Designing a minibinder for a halobacterial DUF309 protein

The target is a DUF309 domain-containing protein from Halobacteria, and the sequence shown may be one domain of it.

Target sequence: MDSNSTVDDEHGQTERESELAEDFGAHLRAGAAIYNAGEFHAAHDAWESVWLDLKDGPDRELLNGLIQFTAAVYHADQRNWAGTTGLARSGQEYLSGLGSTHRAVSLDPLRGYLTALERDPARIEREPPVGIVVAGERVRLGELPFGAIAIAARVLTEEHGGDRALIDRAIEYGRADLEAGQATSPFVTLLVDIFRSDGVERDTARQRLSDHVRRRTTQESDVKGLFE

The starting design is a helical minibinder of 87 residues: SDDEIGFLEFLVEIMKKSVARIRAAVRDPAQRAELERLARRVDAIEERTEAAKRGTPTDDDYEATFAESYDVLARLKELGRRVYAQQ

Co-folded model of the target and the binder:
């Protein structure tokens, strides 16, 4: 038991550590893409699940700083000046021990904006908030790895009040298509389209996604029934 | 402090938006009752946050309010998933 449990624990621990590293990067980018799309309120959800489980350290400080940063921007956008000032200050404090970058996130522009926002919260009405840059690029939903797209889709579905089960099935089918070696997948394309679109275009993309999920589910059921 | 109050206000706004979205979608009376219980917890958190502006809350007071906020957020997400799956 102990040696088998130890070997299984070490193997499971190594896979879990690798999954956590992938999960951290994917969650980081998902939240950045959500924020950069103007969904300041929703971005924290992408980071919160990882942040709550992190021990003290630079990664936890980064996510805390980013959460405070997006919350400060949200409050400024809502004209809550006291909330803006407090969060801008605490965001600077969380980021103070980090270098110019951490986890490839460019931090100096964020620090500069937080300092400016603390001094003048209303500046958001004159100057757009700075975007979050990871690995030298302003993070955008359609340019993310699939894992990050999946996280962002779930967060935004809950924020907008959509059908989480539909989104989960679409994610599973999209992942299966990519794992099968397909260069593209209608599930991946439509997930991105939903969250890059608004109004009628979003509704159309959502309906098309639902149609694709339904057809794929039916196809699998028909095949299963033939071999029963 | 101002940063803790500001973050609690941020969480309250998140919870309020979640309540409003679920309220608009919910049709099942048992789920509506569950939602309204959660909404009352959100109101209590907001009241504690407003009271913190007037008093001198301890670190333990803030920690308890944050813990309550995160529990309510988790329960709102769970309820929302069930409500939206029925659409």

The site on the target is mostly helical. It includes the rings of H41, H44, W51, Y74 and H75, the nonpolar I67, A71 and L87, and the acidic D45, E48, E158 and E159. The binder meets it with helices 1 and 3. Every structure and outcome here is computed rather than measured. Each step is made from the running best and compared with it.

1. What happens with D3→N in helix 1 and K77→Y in helix 3? The pair ranks far worse and is dropped. In the starting design, binder D3 rests against target S90, and binder K77 forms salt bridges with target D45 and E48. The variant cannot be placed reliably. Tyrosine lacks the positive charge that suits those acids, a plausible cause, but either substitution could be responsible.

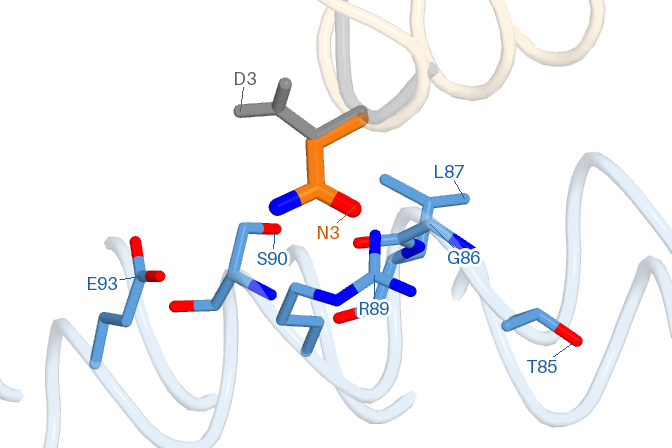
D3→N laid onto the earlier pose near target L87 and S90, with the old side chain gray, the new one orange and target residues blue. Here and below, any dashes link polar atoms that lie close in one sampled model; the text goes by what most predictions agree on, which may be fewer bonds.

2. How does F10→A in helix 1 fare? It brings a large predicted loss, so F10 stays. The phenylalanine sits among target H41, H44, A71, Y74 and H75, whereas the alanine variant has no dependable binding position. A methyl group probably leaves too much of this pocket empty.

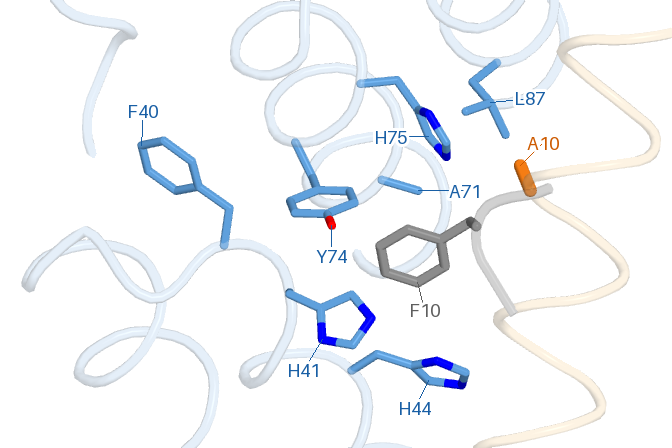
F10→A among target H41, H44, A71, Y74 and H75.

3. What does I14→H in helix 1 do? It ranks better and becomes the running best. Isoleucine contacts target H41, while histidine also reaches H44 and D45, suggesting that a polar ring suits this polar patch. Elsewhere, binder F10 gains a backbone hydrogen bond with target H41 and binder R81 loses its salt bridge to target E158, among other shifts, so the benefit may not be purely local.

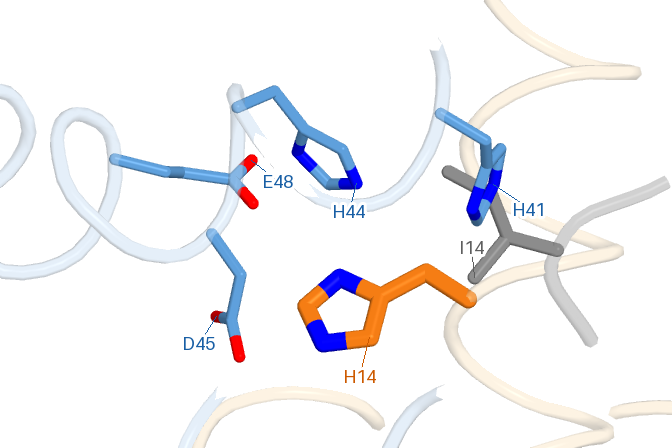
I14→H beside target H41, H44 and D45.

4. What follows from K17→M, further along helix 1? It underperforms in silico and is set aside. In the running best, the lysine lies against target E159. The variant adopts a different pose, with methionine among target H41, H44, A71 and Y74, where binder F10 otherwise sits. Replacing a charge with a nonpolar chain may encourage this less favorable arrangement.

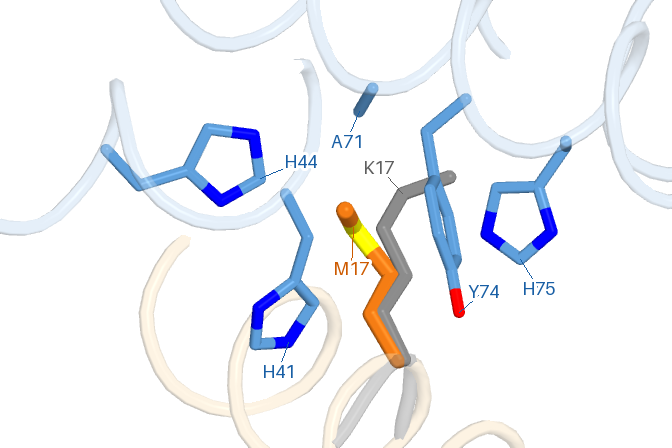
K17→M near target H41, H44, A71 and Y74, with the old binder laid onto the new pose.

5. How does L11→K in helix 1 compare? It ranks far worse, and L11 remains. The leucine only grazes target E48, and the lysine variant yields no trustworthy complex despite that nearby acid. The contacts do not explain a loss this large. Leucine may help support the binder's own fold.

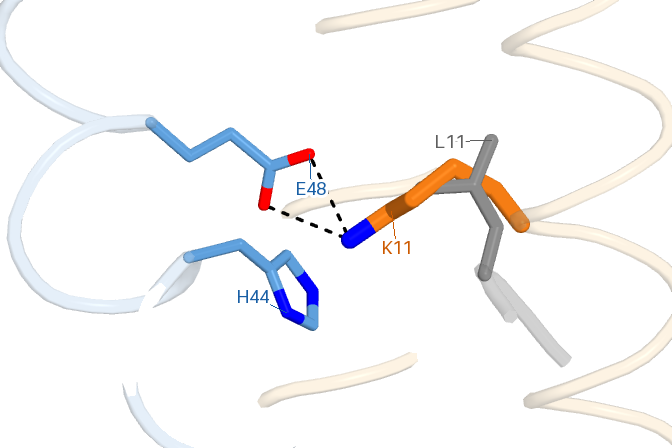
L11→K near target H44 and E48.

6. What comes of combining H14→M and R21→P in helix 1? They are predicted to destabilize the complex greatly, and neither is kept. Binder H14 contacts target H41, H44 and D45, and binder R21 meets target E158 and G161. The variant's placement is uncertain. Proline may disrupt the helix and methionine may fit the polar patch poorly, but their effects cannot be separated.

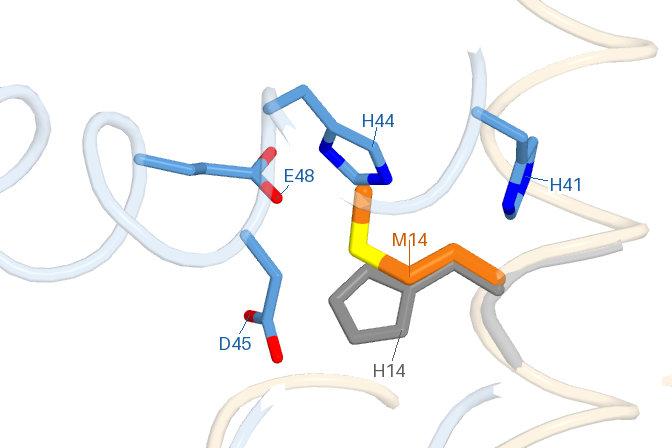
H14→M laid onto the earlier pose beside target H41, H44 and D45.

7. What about S1→G at the binder's N-terminus with F7→M in helix 1? The result is a large predicted gain, and both enter the running best. Position 1 has no stable target contact before or after. Binder F7 touches target I67, A71 and L87, while methionine here retains only I67. Binder S18 also gains a backbone hydrogen bond with target E158. A flexible side chain may let the helix settle better, though neither substitution is tested alone.

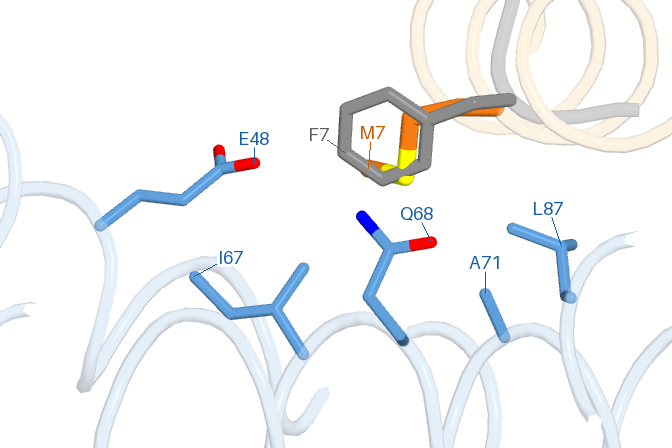
F7→M beside target I67, A71 and L87.

8. How do K17→Y in helix 1 and Y70→M in helix 3 perform together? They underperform by a wide margin in silico and are discarded. Binder K17 now forms a salt bridge with target E159, and binder Y70 lies against target E48, W51 and L52. No reliable arrangement emerges for the variant. Losing the charge pair, the broad aromatic surface or both could account for this.

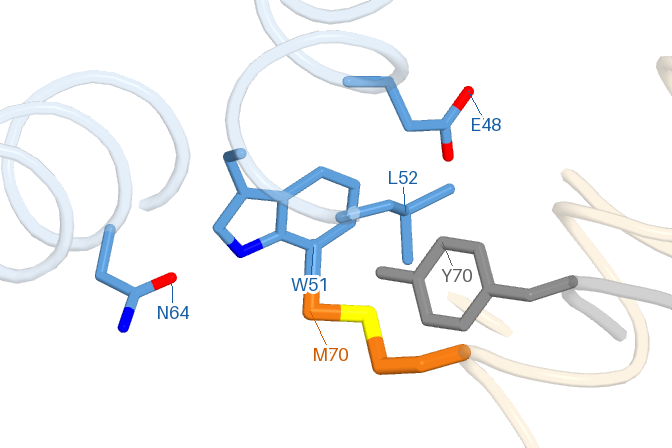
Y70→M near target E48, W51 and L52.

9. What is the effect of K77→N in helix 3? It ranks far worse, so the lysine stays. Binder K77 forms a salt bridge with target D45, and the asparagine variant cannot be positioned with confidence. Like the tyrosine in step 1, asparagine is neutral, which suggests that positive charge matters near this acidic patch.

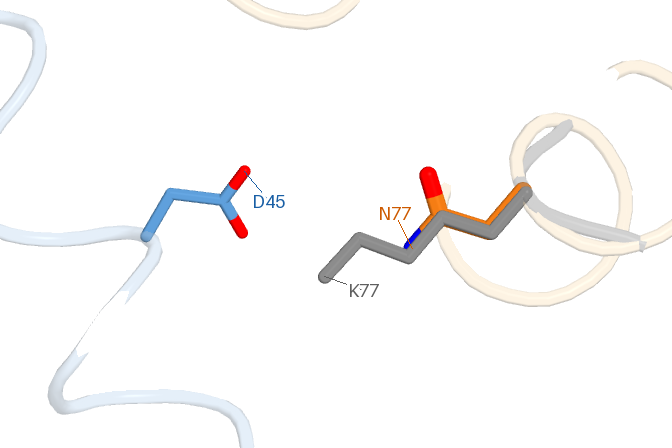
K77→N laid onto the earlier pose near target D45.

10. Where do F10→E in helix 1 and Q87→W at the C-terminus leave the design? The predicted loss is large, and the running best is unchanged. Binder F10 nestles among target H41, H44, A71 and Y74, while binder Q87 only brushes target A165. The new contacts are unresolved. Burying a charge in the pocket is a likely problem, although this pair cannot rule out harm from tryptophan.

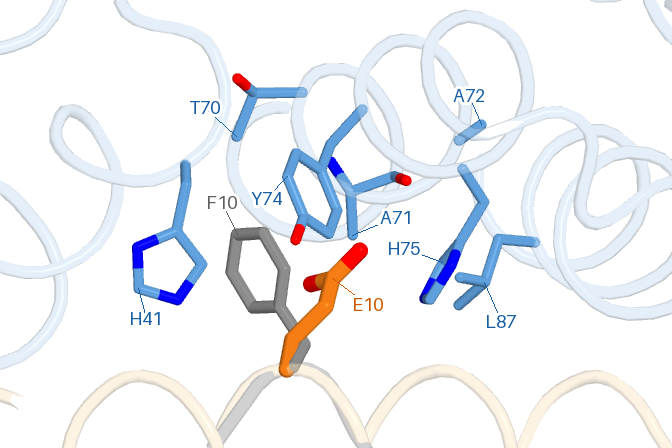
F10→E laid onto the earlier pose among target H41, A71 and Y74.

11. What results from E13→I in helix 1 and E68→D in helix 3? The pair outperforms the running best in silico, and both are carried forward. Binder E13 touches target H41 and hydrogen-bonds to target Y74, whereas isoleucine lies against both rings. Position 68 makes no lasting target contact in either form. Binder K17 gains a hydrogen bond to the backbone of target E159, while binder S18 loses its backbone bond with target E158. Nonpolar contact with the rings may help, but the credit belongs to the pair.

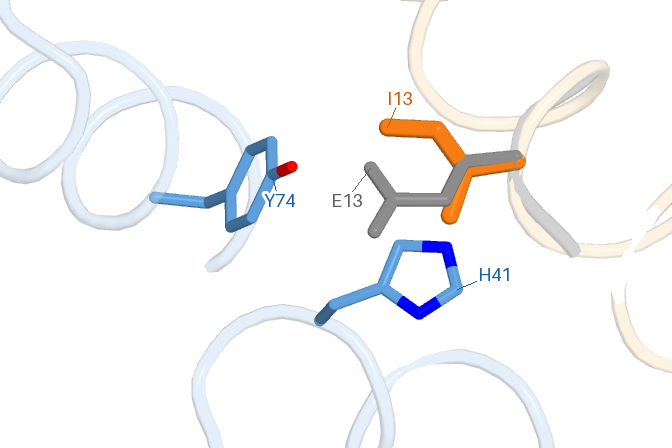
E13→I beside target H41 and Y74.

12. How does the design respond to the charge reversals D3→K and R21→E in helix 1? It ranks far worse, and both are dropped. Binder D3 sits against target G86, L87 and S90, and binder R21 hydrogen-bonds to the backbone of target E158 and E159. The variant has no convincing placement. Glutamate cannot donate those bonds and may be repelled by the acids, though the lysine could also contribute.

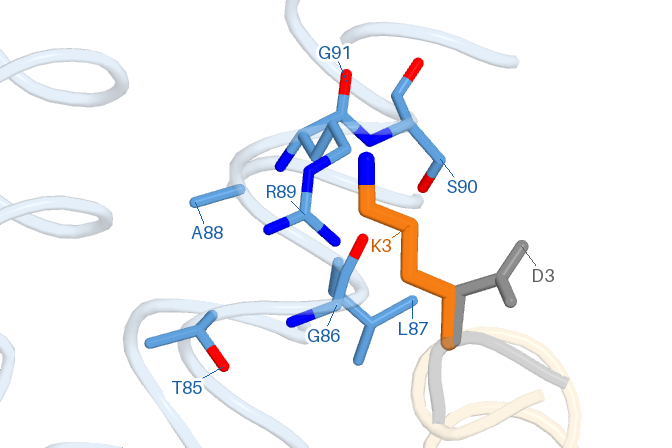
D3→K laid onto the earlier pose near target G86, L87 and S90.

13. What does I13→A in helix 1 change? The variant ranks about level, and the running best keeps I13. Alanine still touches target Y74 but no longer reaches H41. Binder H14 shifts from target H44 to H41, binder F10 and L11 gain contacts, and binder K17 loses its hydrogen bond to the target backbone. These changes may offset one another, and bulk at position 13 seems dispensable.

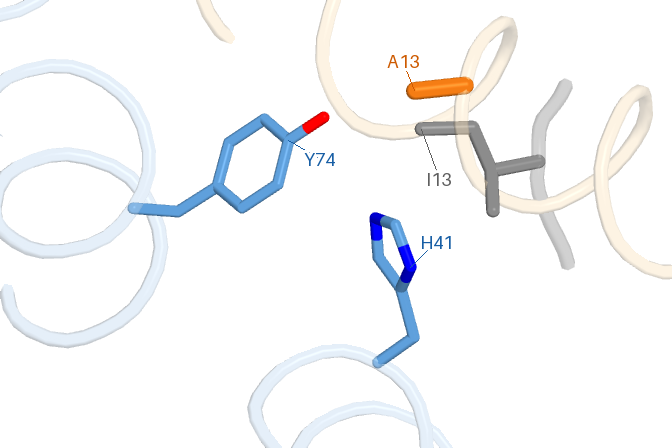
I13→A beside target H41 and Y74.

14. How do F10→Q in helix 1 and Y70→V in helix 3 fare? Together they are predicted to destabilize the complex severely, so neither is retained. They remove the binder rings that occupy the pocket by target A71 and cover target W51 and L52, and the resulting pose is uncertain. Polar glutamine and short valine may both be poor replacements, but their shares are unknown.

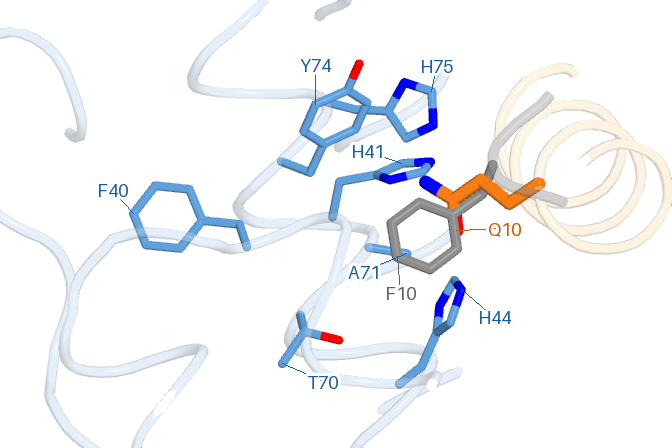
F10→Q among target H41, H44, A71 and Y74.

15. What does F10→E do alone? It produces a large predicted loss and is rejected. Phenylalanine contacts target H41, H44, A71 and Y74, while glutamate gives no dependable complex. This substitution is therefore damaging without the tryptophan of step 10. Every replacement tried here fits the inference that the pocket prefers a large nonpolar ring.

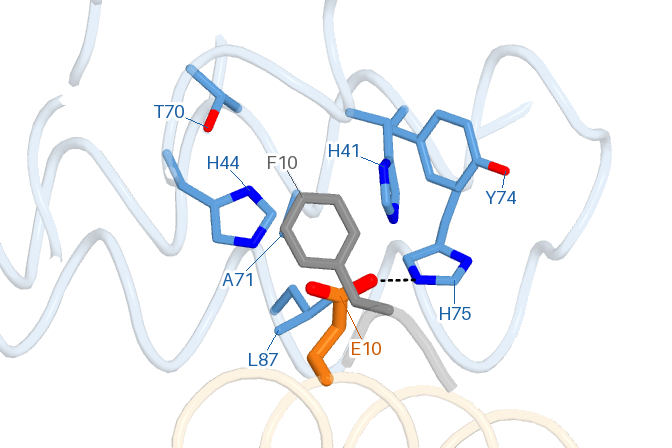
F10→E among target H41, H44, A71 and Y74.

16. What happens with E9→T in helix 1? It ranks far worse, and E9 is kept. The glutamate hydrogen-bonds to N80 in a target loop, and the threonine variant cannot be placed reliably. Threonine may be too short to make that bond, and its branched side chain is also less suited to a helix.

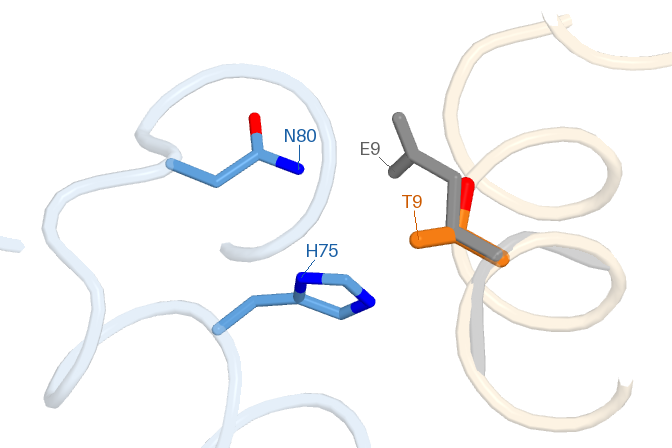
E9→T laid onto the earlier pose near target H75 and N80.

The overall best is the design from step 11. It carries S1→G, F7→M, E13→I, I14→H and E68→D, ranks far better than the start, and has a confidently predicted interface.

Final sequence: GDDEIGMLEFLVIHMKKSVARIRAAVRDPAQRAELERLARRVDAIEERTEAAKRGTPTDDDYEATFADSYDVLARLKELGRRVYAQQ

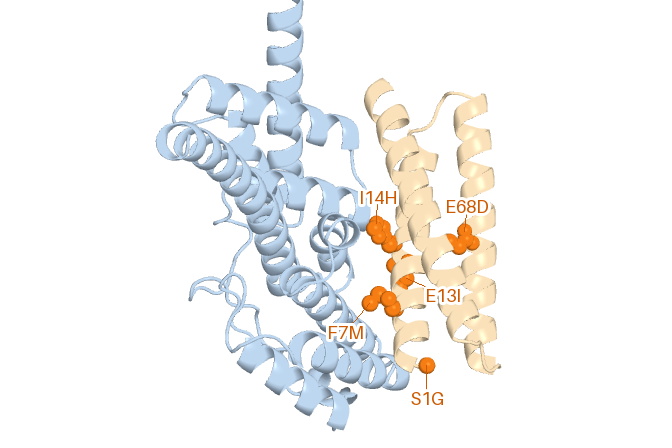
The final complex, with the target pale blue, the binder pale orange and side chains that differ from the start as orange spheres.

The predictions favor a binder whose helix 1 carries most of the interface, with phenylalanine at position 10 among target H41, H44, A71 and Y74. Single substitutions also support glutamate at 9 reaching target N80, histidine at 14 beside target H44 and D45, and lysine at 17 paired with target E159. Leucine at 11 and lysine at 77 are favored too, although neither is among the final model's steady contacts. Position 13 accepts isoleucine or alanine.

The evidence is less direct for residues changed only in pairs: flexible, nonpolar methionine at 7 by target I67, aspartate at 3 by target S90, arginine at 21 bonding to the backbone of target E158 and E159, and aromatic tyrosine at 70 against target W51 and L52. The predictions argue against a tiny or charged side chain at 10, threonine at 9, lysine at 11, and removing the positive charges that face the target's acidic patches.